User: The target is large ribosomal subunit protein uL23 from a Candidatus Aenigmatarchaeota archaeon.

Target sequence: MAEAVKREKSAAKKVTKAASDKKKSSLPPLTNPWTILQYPHLTEKSIGLVESKNTLVFVVDPRMNKKQVKWAVEHAFSVRVTNVNVLNDRKNRKRAFVTLAKENNALDIATRLGMI

Starting antibody Fv, with each chain numbered sequentially: VH: EVQLQQSGPELVQPGASVKISCKTSGYTFSSYVMHWVKQSHGKSLEWIGGILSRYDKISYKQSFKDKATLTVDKSSSTAYMELNSLTSEDSAVYYCATRNNKYWGQGTLVTVSA VL: DILLTQSPAILSVSPGERVSFSCRASQSVFFFLHWFQQRINGSPRLLIEYIRVLASGIPSRFSGSGSGTDFTLTINSVESEDIADYYCQQRFEEPRTFGSGTKLEIK

Predicted complex (target, then binder):
């Protein structure tokens, strides 16, 4: 009796947490990746990351989170993203460091789009 | 200071070939795409193609695929474009440009005599 | 290929005036839209990248705006050295293409 009640409460907490996570995702719909990605960040350091870490660096909409940036890059370039790190700079711009999966070549993307 | 110095003007007969050079200095030549651009007299700019020599990547606009051949000499940091089977429609100024078209050569005038 | 249409073909203004150049794309190029200046007998000169990012060494009187298919280059106060042809360029899709150009004349 007591153990069955604890299991139900644990299941109810999972459901409540899942519903809460859905509500936290109520940001504007992701309809256009190019409104999220504003322009590439092109410094010697960020260009070096393309080759050394399979990573593209973009200036992105400051209101967007890592999941939205991941979605934008995956849909804009038809790639799989393994990691996104973000950094806010002193001019209130958000930079996103977007690492691609090994099957996707950041160098090819950067070359095609004139980023190098 | 990045500099791109192109070879001088060419006056050639129809059917001939010409090879334009673009000698570079002041940056890591092989790490950036060298682009080539055509400008006919009084007209807009037309992208021909680009070469990224570090990775042996070459891309051409389809209309130039059988007209232009892009090569490099890494040891002299020099890019080349060869234009074959020249006609009067090939008369133009040709530019090399690199670092995302931030740096441009001075242009090479090619005139195909009638 | 993505067609870039610039209008008008010729702009004629007095020194100190504000002038705007229009570039319209045949399909969205998102933020992959760039601007070049070409003075008579000169090579093209990069002014603006990615709609609004000023290239190194470009005076602040130049600015860019727009989105998607409609883009504008603006000179806030035209100077005599601004006499030139102006071109937009897209890099969203190969082949990268340039606009038809707008000639700026000073009255």
């Amino acid at each position: 009796m007591a153990e069955a009640v604890k299991r139900e409460k644990s299941a109810a907490k999972k459901v409540t947490k899942a519903a809460s996570d859905k509500k936290k995702s109520s940001l504007p719909p992701l309809t256009n990746p190019w409104t999220i990605l504003q322009y590439p960040h092109l410094t010697e350091k960020s260009i070096g990351l393309v080759e050394s870490k399979n990573t593209l660096v973009f200036v992105v909409d400051p209101r967007m989170n890592k999941k939205q940036v991941k979605w934008a890059v995956e849909h804009a370039f038809s790639v799989r993203v393994t990691n996104v790190n973000v950094l806010n700079d002193r001019k209130n711009r958000k930079r996103a460091f977007v690492t691609l999966a090994k099957e996707n070549n950041a160098l090819d993307i950067a070359t095609r789009l004139g980023m190098i | 200071e990045v500099q791109l110095q192109q070879s001088g003007p060419e006056l050639v007969q129809p059917g001939a070939s010409v090879k334009i050079s673009c000698k570079t200095s002041g940056y890591t030549f092989s790490s950036y795409v060298m682009h080539w651009v055509k400008q006919s007299h009084g007209k807009s700019l037309e992208w021909i193609g680009g070469i990224l020599s570090r990775y042996d990547k070459i891309s051409y606009k389809q209309s130039f695929k059988d007209k232009a051949t892009l090569t490099v000499d890494k040891s002299s940091s020099t890019a080349y474009m060869e234009l074959n089977s020249l006609t009067s429609e090939d008369s133009a100024v040709y530019y090399c440009a690199t670092r995302n078209n931030k740096y441009w050569g001075q242009g090479t005038l090619v005139t195909v005599s009638a | 290929d993505i067609l870039l249409t610039q209008s008008p073909a010729i702009l004629s203004v007095s020194p100190g005036e504000r002038v705007s150049f229009s570039c319209r794309a045949s399909q969205s190029v998102f933020f992959f839209l760039h601007w070049f200046q070409q003075r008579i007998n000169g090579s093209p000169r990069l002014l603006i990248e990615y709609i609004r990012v000023l290239a190194s060494g470009i005076p602040s009187r130049f600015s860019g705006s727009g989105s998607g298919t409609d883009f504008t280059l603006t000179i806030n106060s035209v100077e005599s050295e601004d006499i030139a042809d102006y071109y937009c360029q897209q890099r969203f899709e190969e082949p990268r293409t340039f606009g038809s150009g707008t000639k700026l004349e000073i009255k």

All structures and binding changes here are computed predictions, not measurements.

The first design changes H:Tyr55 to Leu (H: and L: mark the binder's heavy and light chains; target residues have no prefix). The tyrosine hydrogen-bonds to Glu51 and rests against it and Leu107. True or false: predicted binding falls below the starting level.

Model: False; it is predicted to bind about as well, so the starting design remains the current lead. Leucine keeps Leu107 but loses Glu51, and H:Tyr32 loses its hydrogen bond to Glu44. New contacts from H:Val33 to Ile116 and L:Tyr50 to Leu42 may compensate.

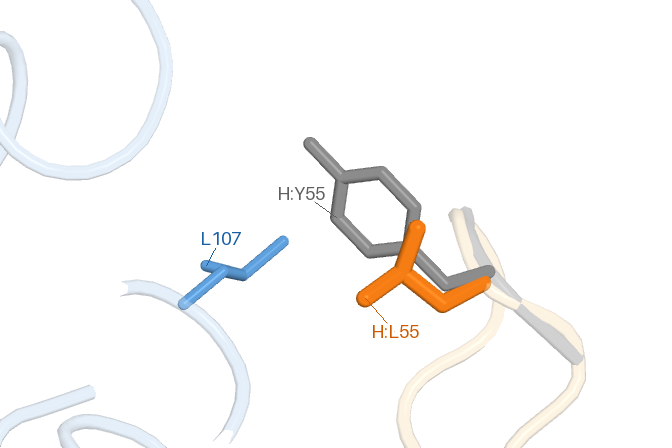
H:Tyr55 to Leu near Leu107, with the old binder overlaid on the new pose, the old side chain gray, the new one orange and the target blue. Dashes in these pictures mark polar contacts in a single prediction; only those that persist from model to model count as bonds in the text.

User: L:Phe32 touches Trp34 and Leu113. Does L:Phe32 to Met improve predicted binding?

Model: No, it's roughly neutral, and the current lead stays. Methionine keeps Leu113, though both it and L:Phe31 lose Trp34, and the H:Tyr32 bond to Glu44 disappears. A flexible hydrophobic side chain seems an adequate substitute for the ring.

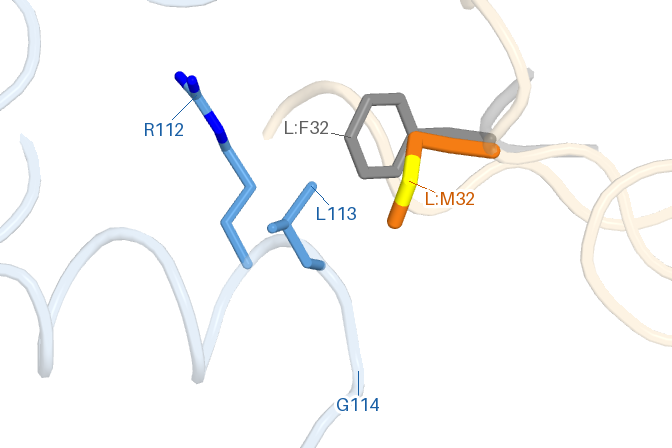
L:Phe32 to Met near target Arg112, Leu113 and Gly114, with the old binder overlaid on the new pose.

User: L:Phe30 lies against Trp34. Up, down or flat: how does L:Phe30 to His affect modelled binding?

Model: Up, and this design becomes the current lead. Histidine still lies against Trp34 and also hydrogen-bonds to it. Combining a flat ring with a polar interaction probably explains the gain.

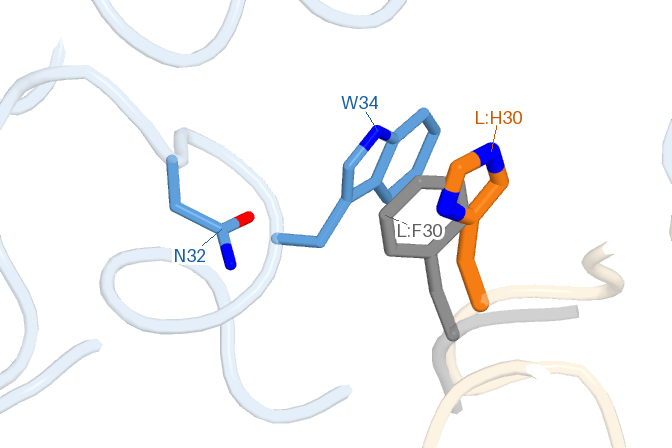
L:Phe30 to His beside target Asn32 and Trp34.

User: I only have budget for mutations predicted to improve binding. Does L:His30 to Trp, replacing that hydrogen-bonding partner of Trp34, qualify?

Model: It doesn't; predicted binding goes down, so histidine stays. Tryptophan reaches Pro33 and Ala76 as well as Trp34, but the hydrogen bond is gone. The wider contact apparently cannot replace it.

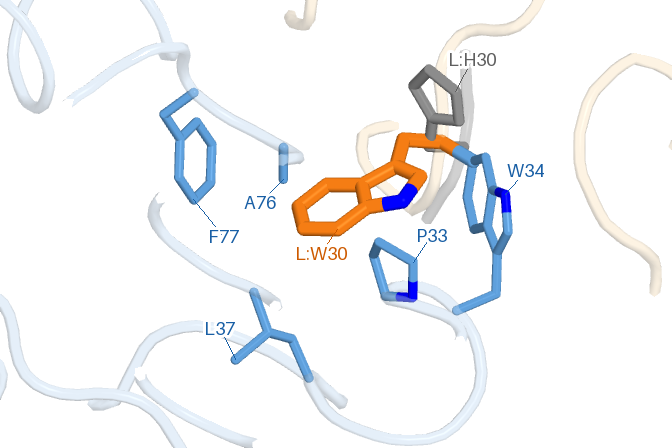
L:His30 to Trp among target Pro33, Trp34, Leu37, Ala76 and Phe77.

User: H:Arg54 forms a salt bridge with Glu51. Will H:Arg54 to Asn let the binder engage the target more strongly?

Model: No, about as strongly in the prediction, and the current lead is unchanged. Asparagine has no stable target contact, while L:Tyr50 gains Leu42. Either the salt bridge contributes little or the new contact offsets its loss.

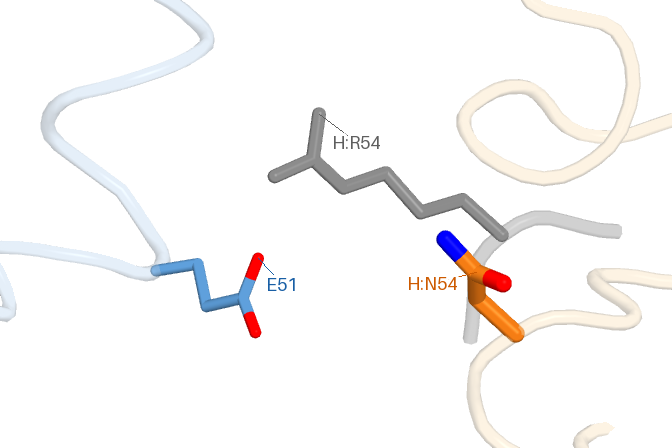
H:Arg54 to Asn, shown with target Glu51.

User: In the current lead, L:Phe32 sits against Trp34, Leu113 and Met115. Real talk, is L:Phe32 to Lys bad news for binding?

Model: Yes, predicted binding suffers badly, and the mutation is dropped. No reliable bound arrangement emerges, so lysine's contacts are unknown. Since methionine is tolerated, the likely problem is burying a charge among hydrophobic residues.

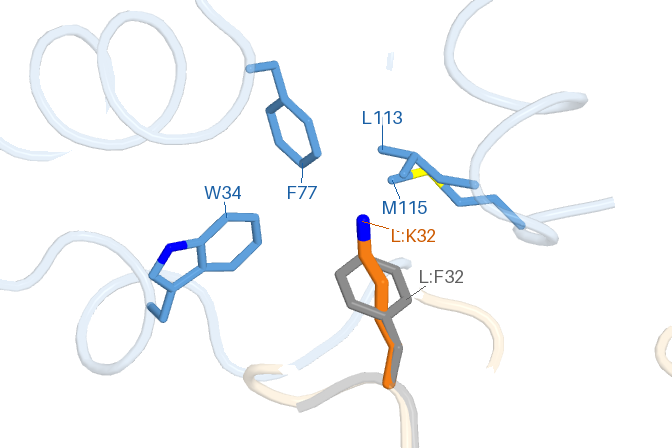
L:Phe32 to Lys overlaid on the earlier design's pose, with target Trp34, Phe77, Leu113 and Met115.

User: L:His30 touches and hydrogen-bonds to Trp34. True or false: with L:His30 to Val, the binder no longer binds as well as the current lead.

Model: True, it is predicted to bind less well, so histidine remains. Valine touches Trp34 without a hydrogen bond, and L:Phe32 and L:Phe92 both lose Trp34. The substitution may loosen the surrounding aromatic cluster.

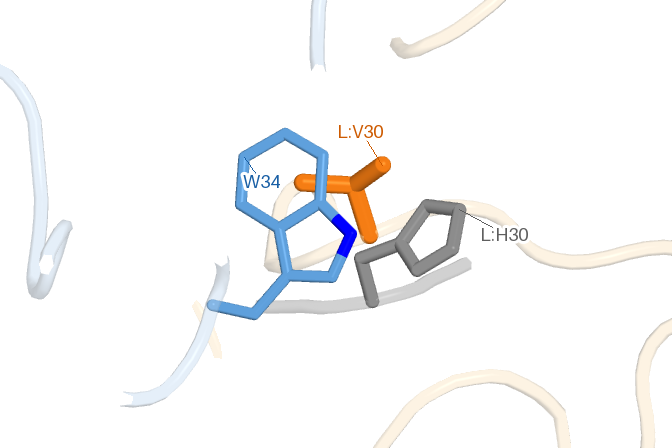
L:His30 to Val beside target Trp34.

User: Does L:His30 to Tyr, at that same hydrogen-bonded contact with Trp34, improve binding?

Model: No, it makes modelled binding worse, and the current lead holds. Tyrosine meets Trp34 but forms no hydrogen bond to it. Its hydroxyl probably sits too far out to mimic histidine's ring nitrogen.

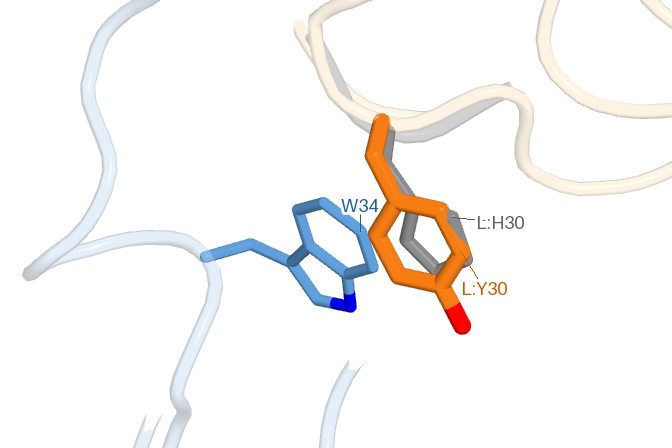
L:His30 to Tyr beside target Trp34.

User: L:Phe31 spans Trp34, Leu37, Gln38, Tyr39 and Pro40. Up, down or flat: how does L:Phe31 to Pro affect predicted binding?

Model: Down, so phenylalanine stays. Proline reaches only Trp34 and Gln38, and L:Phe92 loses Trp34. Its small ring likely covers too little of this surface, and its rigid backbone may also alter the loop.

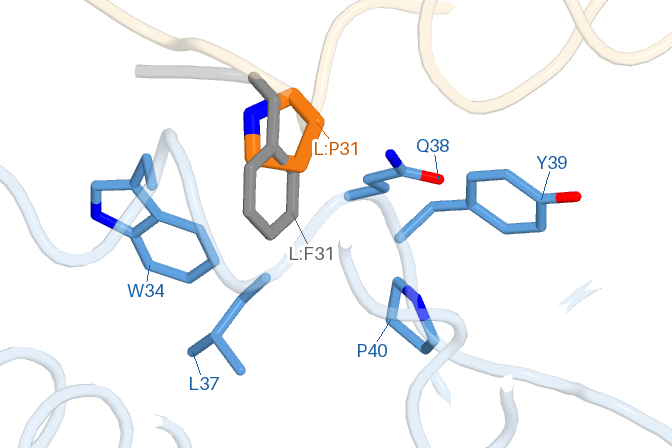
L:Phe31 to Pro with target Trp34 and Leu37 through Pro40.

User: This design combines H:Tyr32 to Phe, H:Tyr55 to Phe, L:Phe31 to Leu and L:Tyr50 to Phe. Beforehand, H:Tyr32 touches Glu44 and Ile47, and H:Tyr55 touches Leu107 and hydrogen-bonds to Glu51. L:Phe31 covers Trp34 and Leu37 through Pro40, while L:Tyr50 meets Tyr39 and Pro40. Does it qualify for my improvements-only budget?

Model: It doesn't; computed binding goes down, and none is kept. The new phenylalanines retain their neighbours, minus the Glu51 hydrogen bond. L:Leu31 holds only Trp34, which L:Phe92 loses. Reduced coverage at L:31 is a plausible cause, but the mutations' effects cannot be separated.

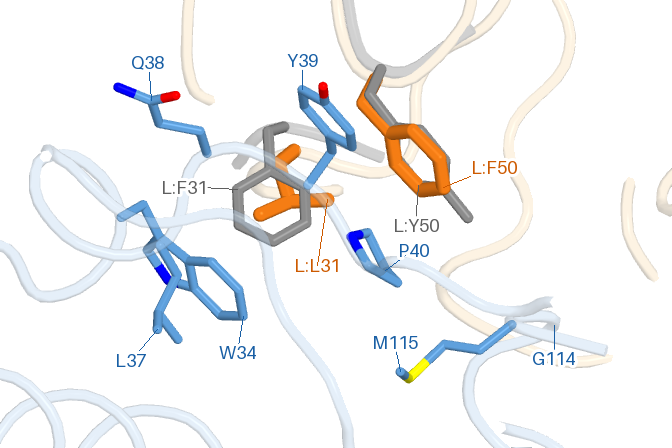
L:Phe31 to Leu and L:Tyr50 to Phe with target Trp34, Leu37 through Pro40, Gly114 and Met115.

User: Will L:Phe31 to Gly, at the position covering Trp34 and Leu37 through Pro40, let the binder engage more strongly?

Model: No, less strongly by prediction, so the current lead stands. Glycine has no side chain and makes no lasting target contact. Together with proline, it suggests that this patch needs a broad side chain.

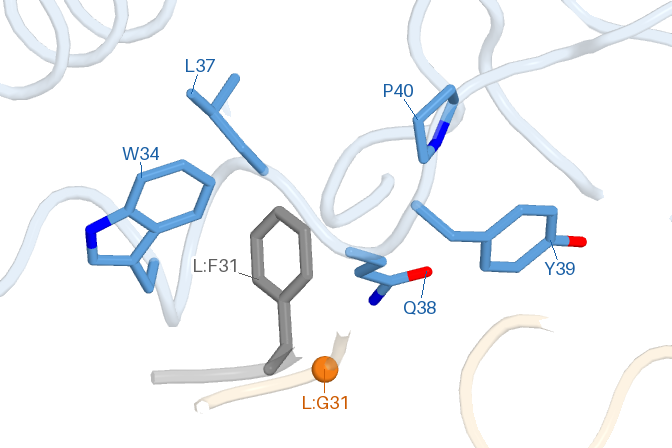
L:Phe31 to Gly with target Trp34 and Leu37 through Pro40.

User: H:Val33 touches Ile116, L:Val53 touches Tyr39, L:Phe92 meets Trp34 and Leu113, and L:Arg96 grazes Gly114. Is combining H:Val33 to Pro, L:Val53 to Phe, L:Phe92 to Leu and L:Arg96 to Ala bad news for binding?

Model: Yes, predicted binding suffers, and the set is discarded. H:Pro33 touches Thr111 and Ile116, and L:Phe53 keeps Tyr39, but L:Leu92 only brushes Leu113 and L:Ala96 has no stable contact. L:Tyr50 trades Tyr39 for Leu42. Thinner packing around Trp34 may matter, though no single mutation can be blamed.

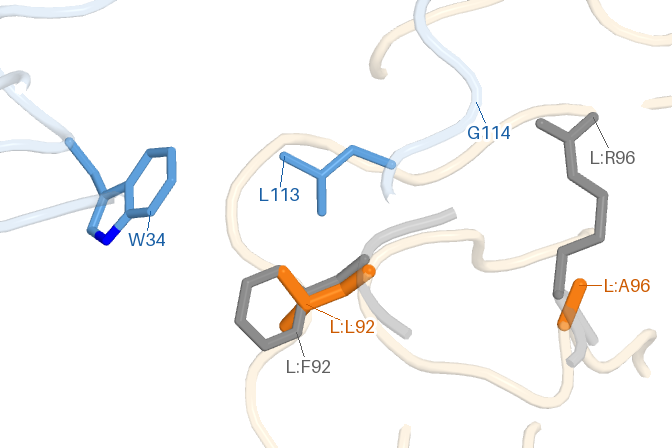
L:Phe92 to Leu and L:Arg96 to Ala with target Trp34, Leu113 and Gly114.

User: L:His30 hydrogen-bonds to Trp34, L:Phe31 covers Trp34 and Leu37 through Pro40, L:Val53 touches Tyr39, and L:Glu94 grazes Arg112. True or false: with L:His30 to Phe, L:Phe31 to Gln, L:Val53 to His and L:Glu94 to Leu, binding no longer matches the current lead.

Model: True, it is predicted to bind far less well, and nothing carries forward. L:Phe30 touches Trp34 without the hydrogen bond, and L:Gln31 contacts only Trp34, bonding to its backbone. L:His53 keeps Tyr39, while L:Leu94 has no steady partner. The losses at L:30 and L:31 may add up, though this design doesn't isolate them.

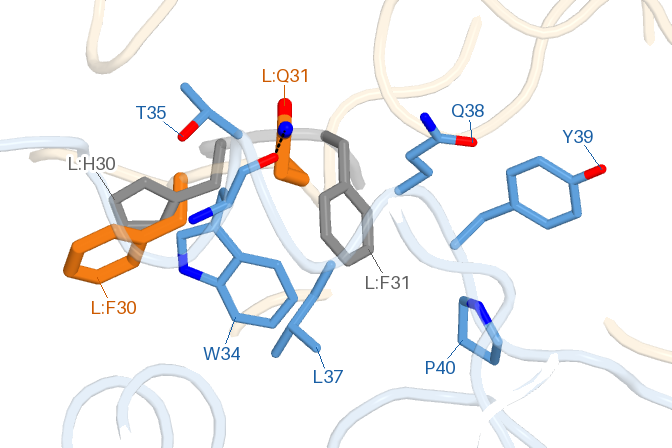
L:Phe31 to Gln and L:His30 to Phe with target Trp34, Thr35 and Leu37 through Pro40.

User: L:Tyr50 rests against Tyr39 and Pro40. Does L:Tyr50 to Arg improve binding?

Model: No, it makes predicted binding much worse, so tyrosine stays. Arginine keeps only Tyr39, which L:Val53 loses, although H:Lys57 gains packing against Asp108 and Thr111. A flexible, charged side chain probably fits the Tyr39 and Pro40 rings poorly.

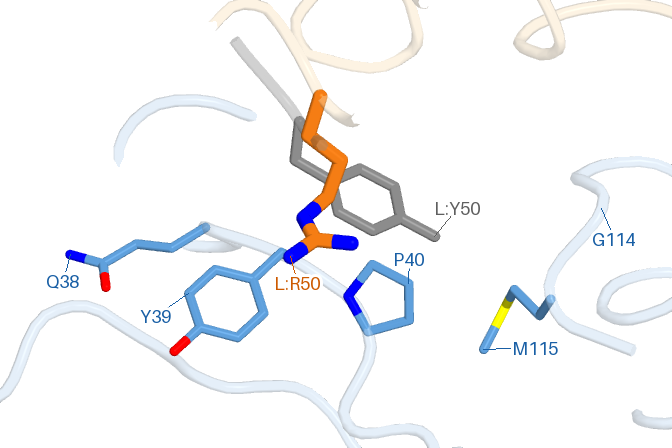
L:Tyr50 to Arg with target Gln38, Tyr39, Pro40, Gly114 and Met115.

User: H:Asn100 hydrogen-bonds to the backbone of Met115 and Ile116 and leans on Ile116. Up, down or flat: how does H:Asn100 to Arg affect computed binding?

Model: Up, making this the current lead. Arginine gives up those hydrogen bonds and lies against Leu42, Met115 and Ile116. L:Tyr50 gains Leu42, while H:Tyr32 loses Ile47. Arginine's long hydrocarbon stem likely covers this hydrophobic patch better than the short asparagine.

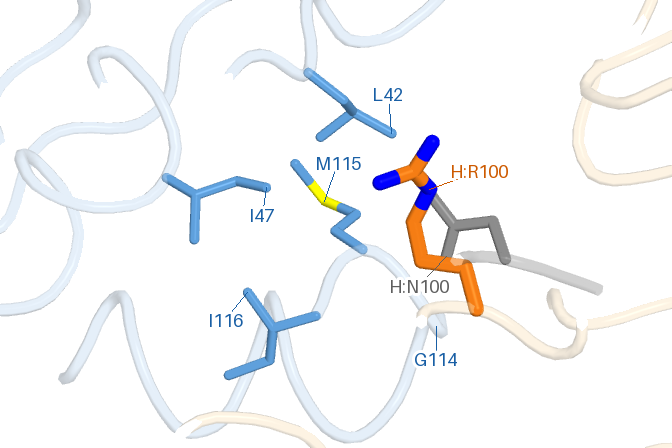
H:Asn100 to Arg with target Leu42, Ile47 and Gly114 through Ile116.

User: H:Ser53 has no stable target contact. My budget still covers only improvements. Does H:Ser53 to Pro qualify?

Model: It doesn't; predicted binding is flat, so serine stays. Proline also lacks a steady contact. Nearby, H:Leu52 gains Leu107 and H:Lys57 settles against Asp108 and Thr111, but those additions bring no evident benefit.

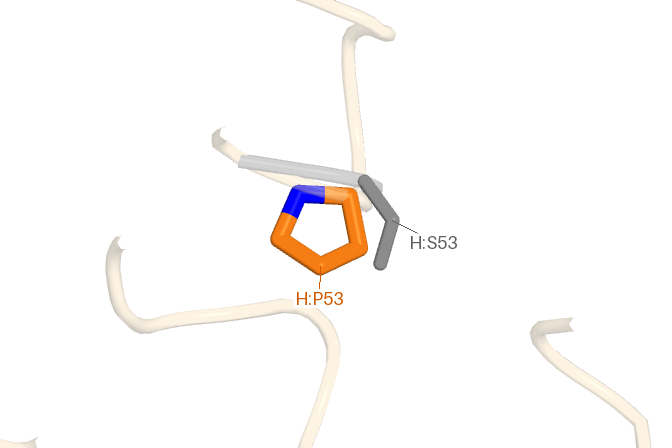
H:Ser53 to Pro, with no target residue close enough to draw.

User: L:Tyr50 now touches Leu42 as well as Tyr39 and Pro40. On this current lead, will L:Tyr50 to Arg let the binder engage more strongly?

Model: No, far less strongly in the prediction, and it is dropped again. Arginine keeps only Pro40. L:Phe31 loses Leu37 and L:Val53 loses Tyr39, though H:Leu52 gains Leu107. Large losses in both backgrounds suggest that this site prefers an uncharged ring.

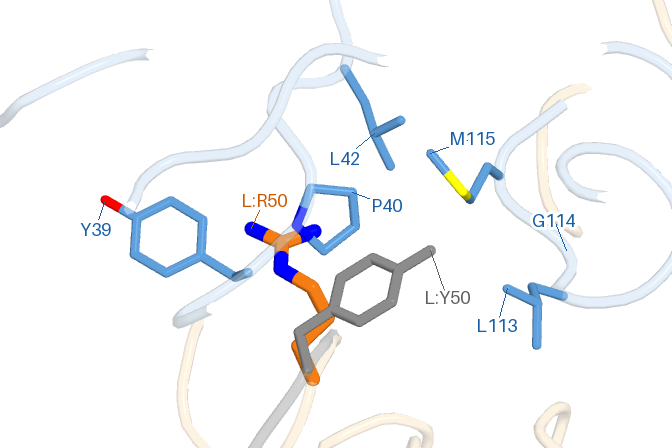
L:Tyr50 to Arg with target Tyr39, Pro40, Leu42 and Leu113 through Met115.

User: H:Ser31 has no steady contact, H:Arg54 pairs with Glu51, L:Val53 touches Tyr39, and L:Glu94 rests against Arg112. Real talk, is combining H:Ser31 to Arg, H:Arg54 to Lys, L:Val53 to Leu and L:Glu94 to Leu bad news for binding?

Model: No, good news: predicted binding rises, and this becomes the current lead. H:Arg31 forms salt bridges with Glu44 and Glu51, and H:Lys54 preserves the Glu51 bridge. L:Leu53 keeps Tyr39 and L:Leu94 keeps Arg112. L:Arg96 gains a hydrogen bond to the Thr111 backbone, while H:Tyr55 loses its bond to Glu51. The added charge pairing may help, but credit belongs to the whole set.

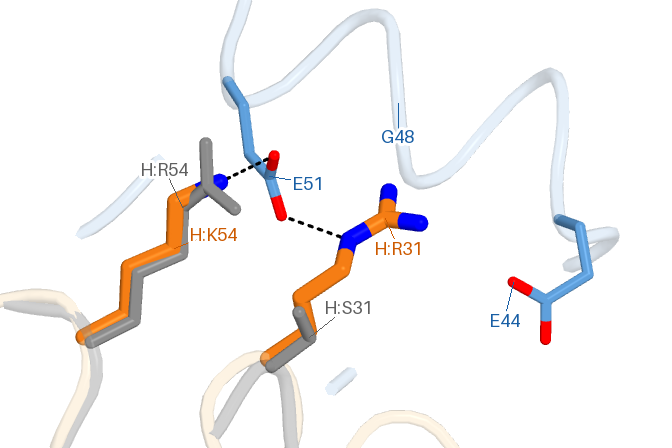
H:Ser31 to Arg and H:Arg54 to Lys with target Glu44, Gly48 and Glu51.

User: Which design is best overall?

Model: That last one, which has a confidently modelled interface and is predicted to bind far better than the start. It carries L:Phe30 to His, H:Asn100 to Arg, H:Ser31 to Arg, H:Arg54 to Lys, L:Val53 to Leu and L:Glu94 to Leu.

Final sequence: VH: EVQLQQSGPELVQPGASVKISCKTSGYTFSRYVMHWVKQSHGKSLEWIGGILSKYDKISYKQSFKDKATLTVDKSSSTAYMELNSLTSEDSAVYYCATRRNKYWGQGTLVTVSA VL: DILLTQSPAILSVSPGERVSFSCRASQSVHFFLHWFQQRINGSPRLLIEYIRLLASGIPSRFSGSGSGTDFTLTINSVESEDIADYYCQQRFELPRTFGSGTKLEIK

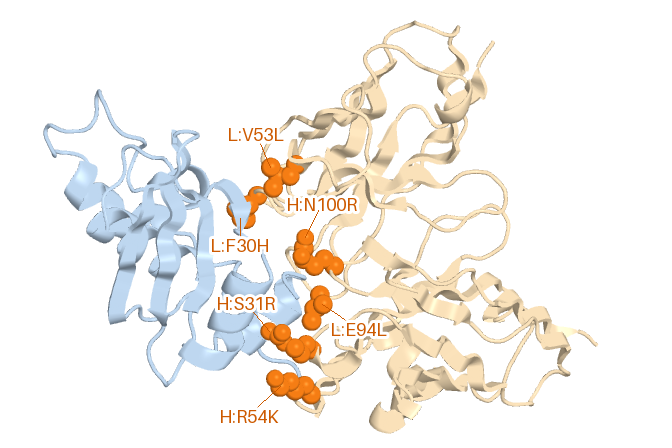
The whole final complex, with the target pale blue, the binder pale orange and side chains that differ from the start as orange spheres.

User: What does this target want from a binder?

Model: The predictions favor light-chain rings over Trp34 and the Leu37 to Pro40 stretch. That means a hydrogen-bonding histidine at L:30, a broad phenylalanine at L:31, and tyrosine at L:50 against Tyr39, Pro40 and Leu42. L:32 accepts hydrophobic phenylalanine or methionine beside Leu113, and L:Phe92 helps surround Trp34.

On the heavy chain, they favor arginine's long reach from H:100 across Leu42, Met115 and Ile116. In the best design, positive side chains at H:31, H:54, H:57 and H:99 also face the acidic Glu44, Glu51 and Asp108. Their individual value is less certain, since the H:54 salt bridge can go with little predicted change.

The predictions argue against lysine at L:32, arginine at L:50, smaller side chains at L:31, and replacements at L:30 that give up the hydrogen bond to Trp34, even when they touch more of the target.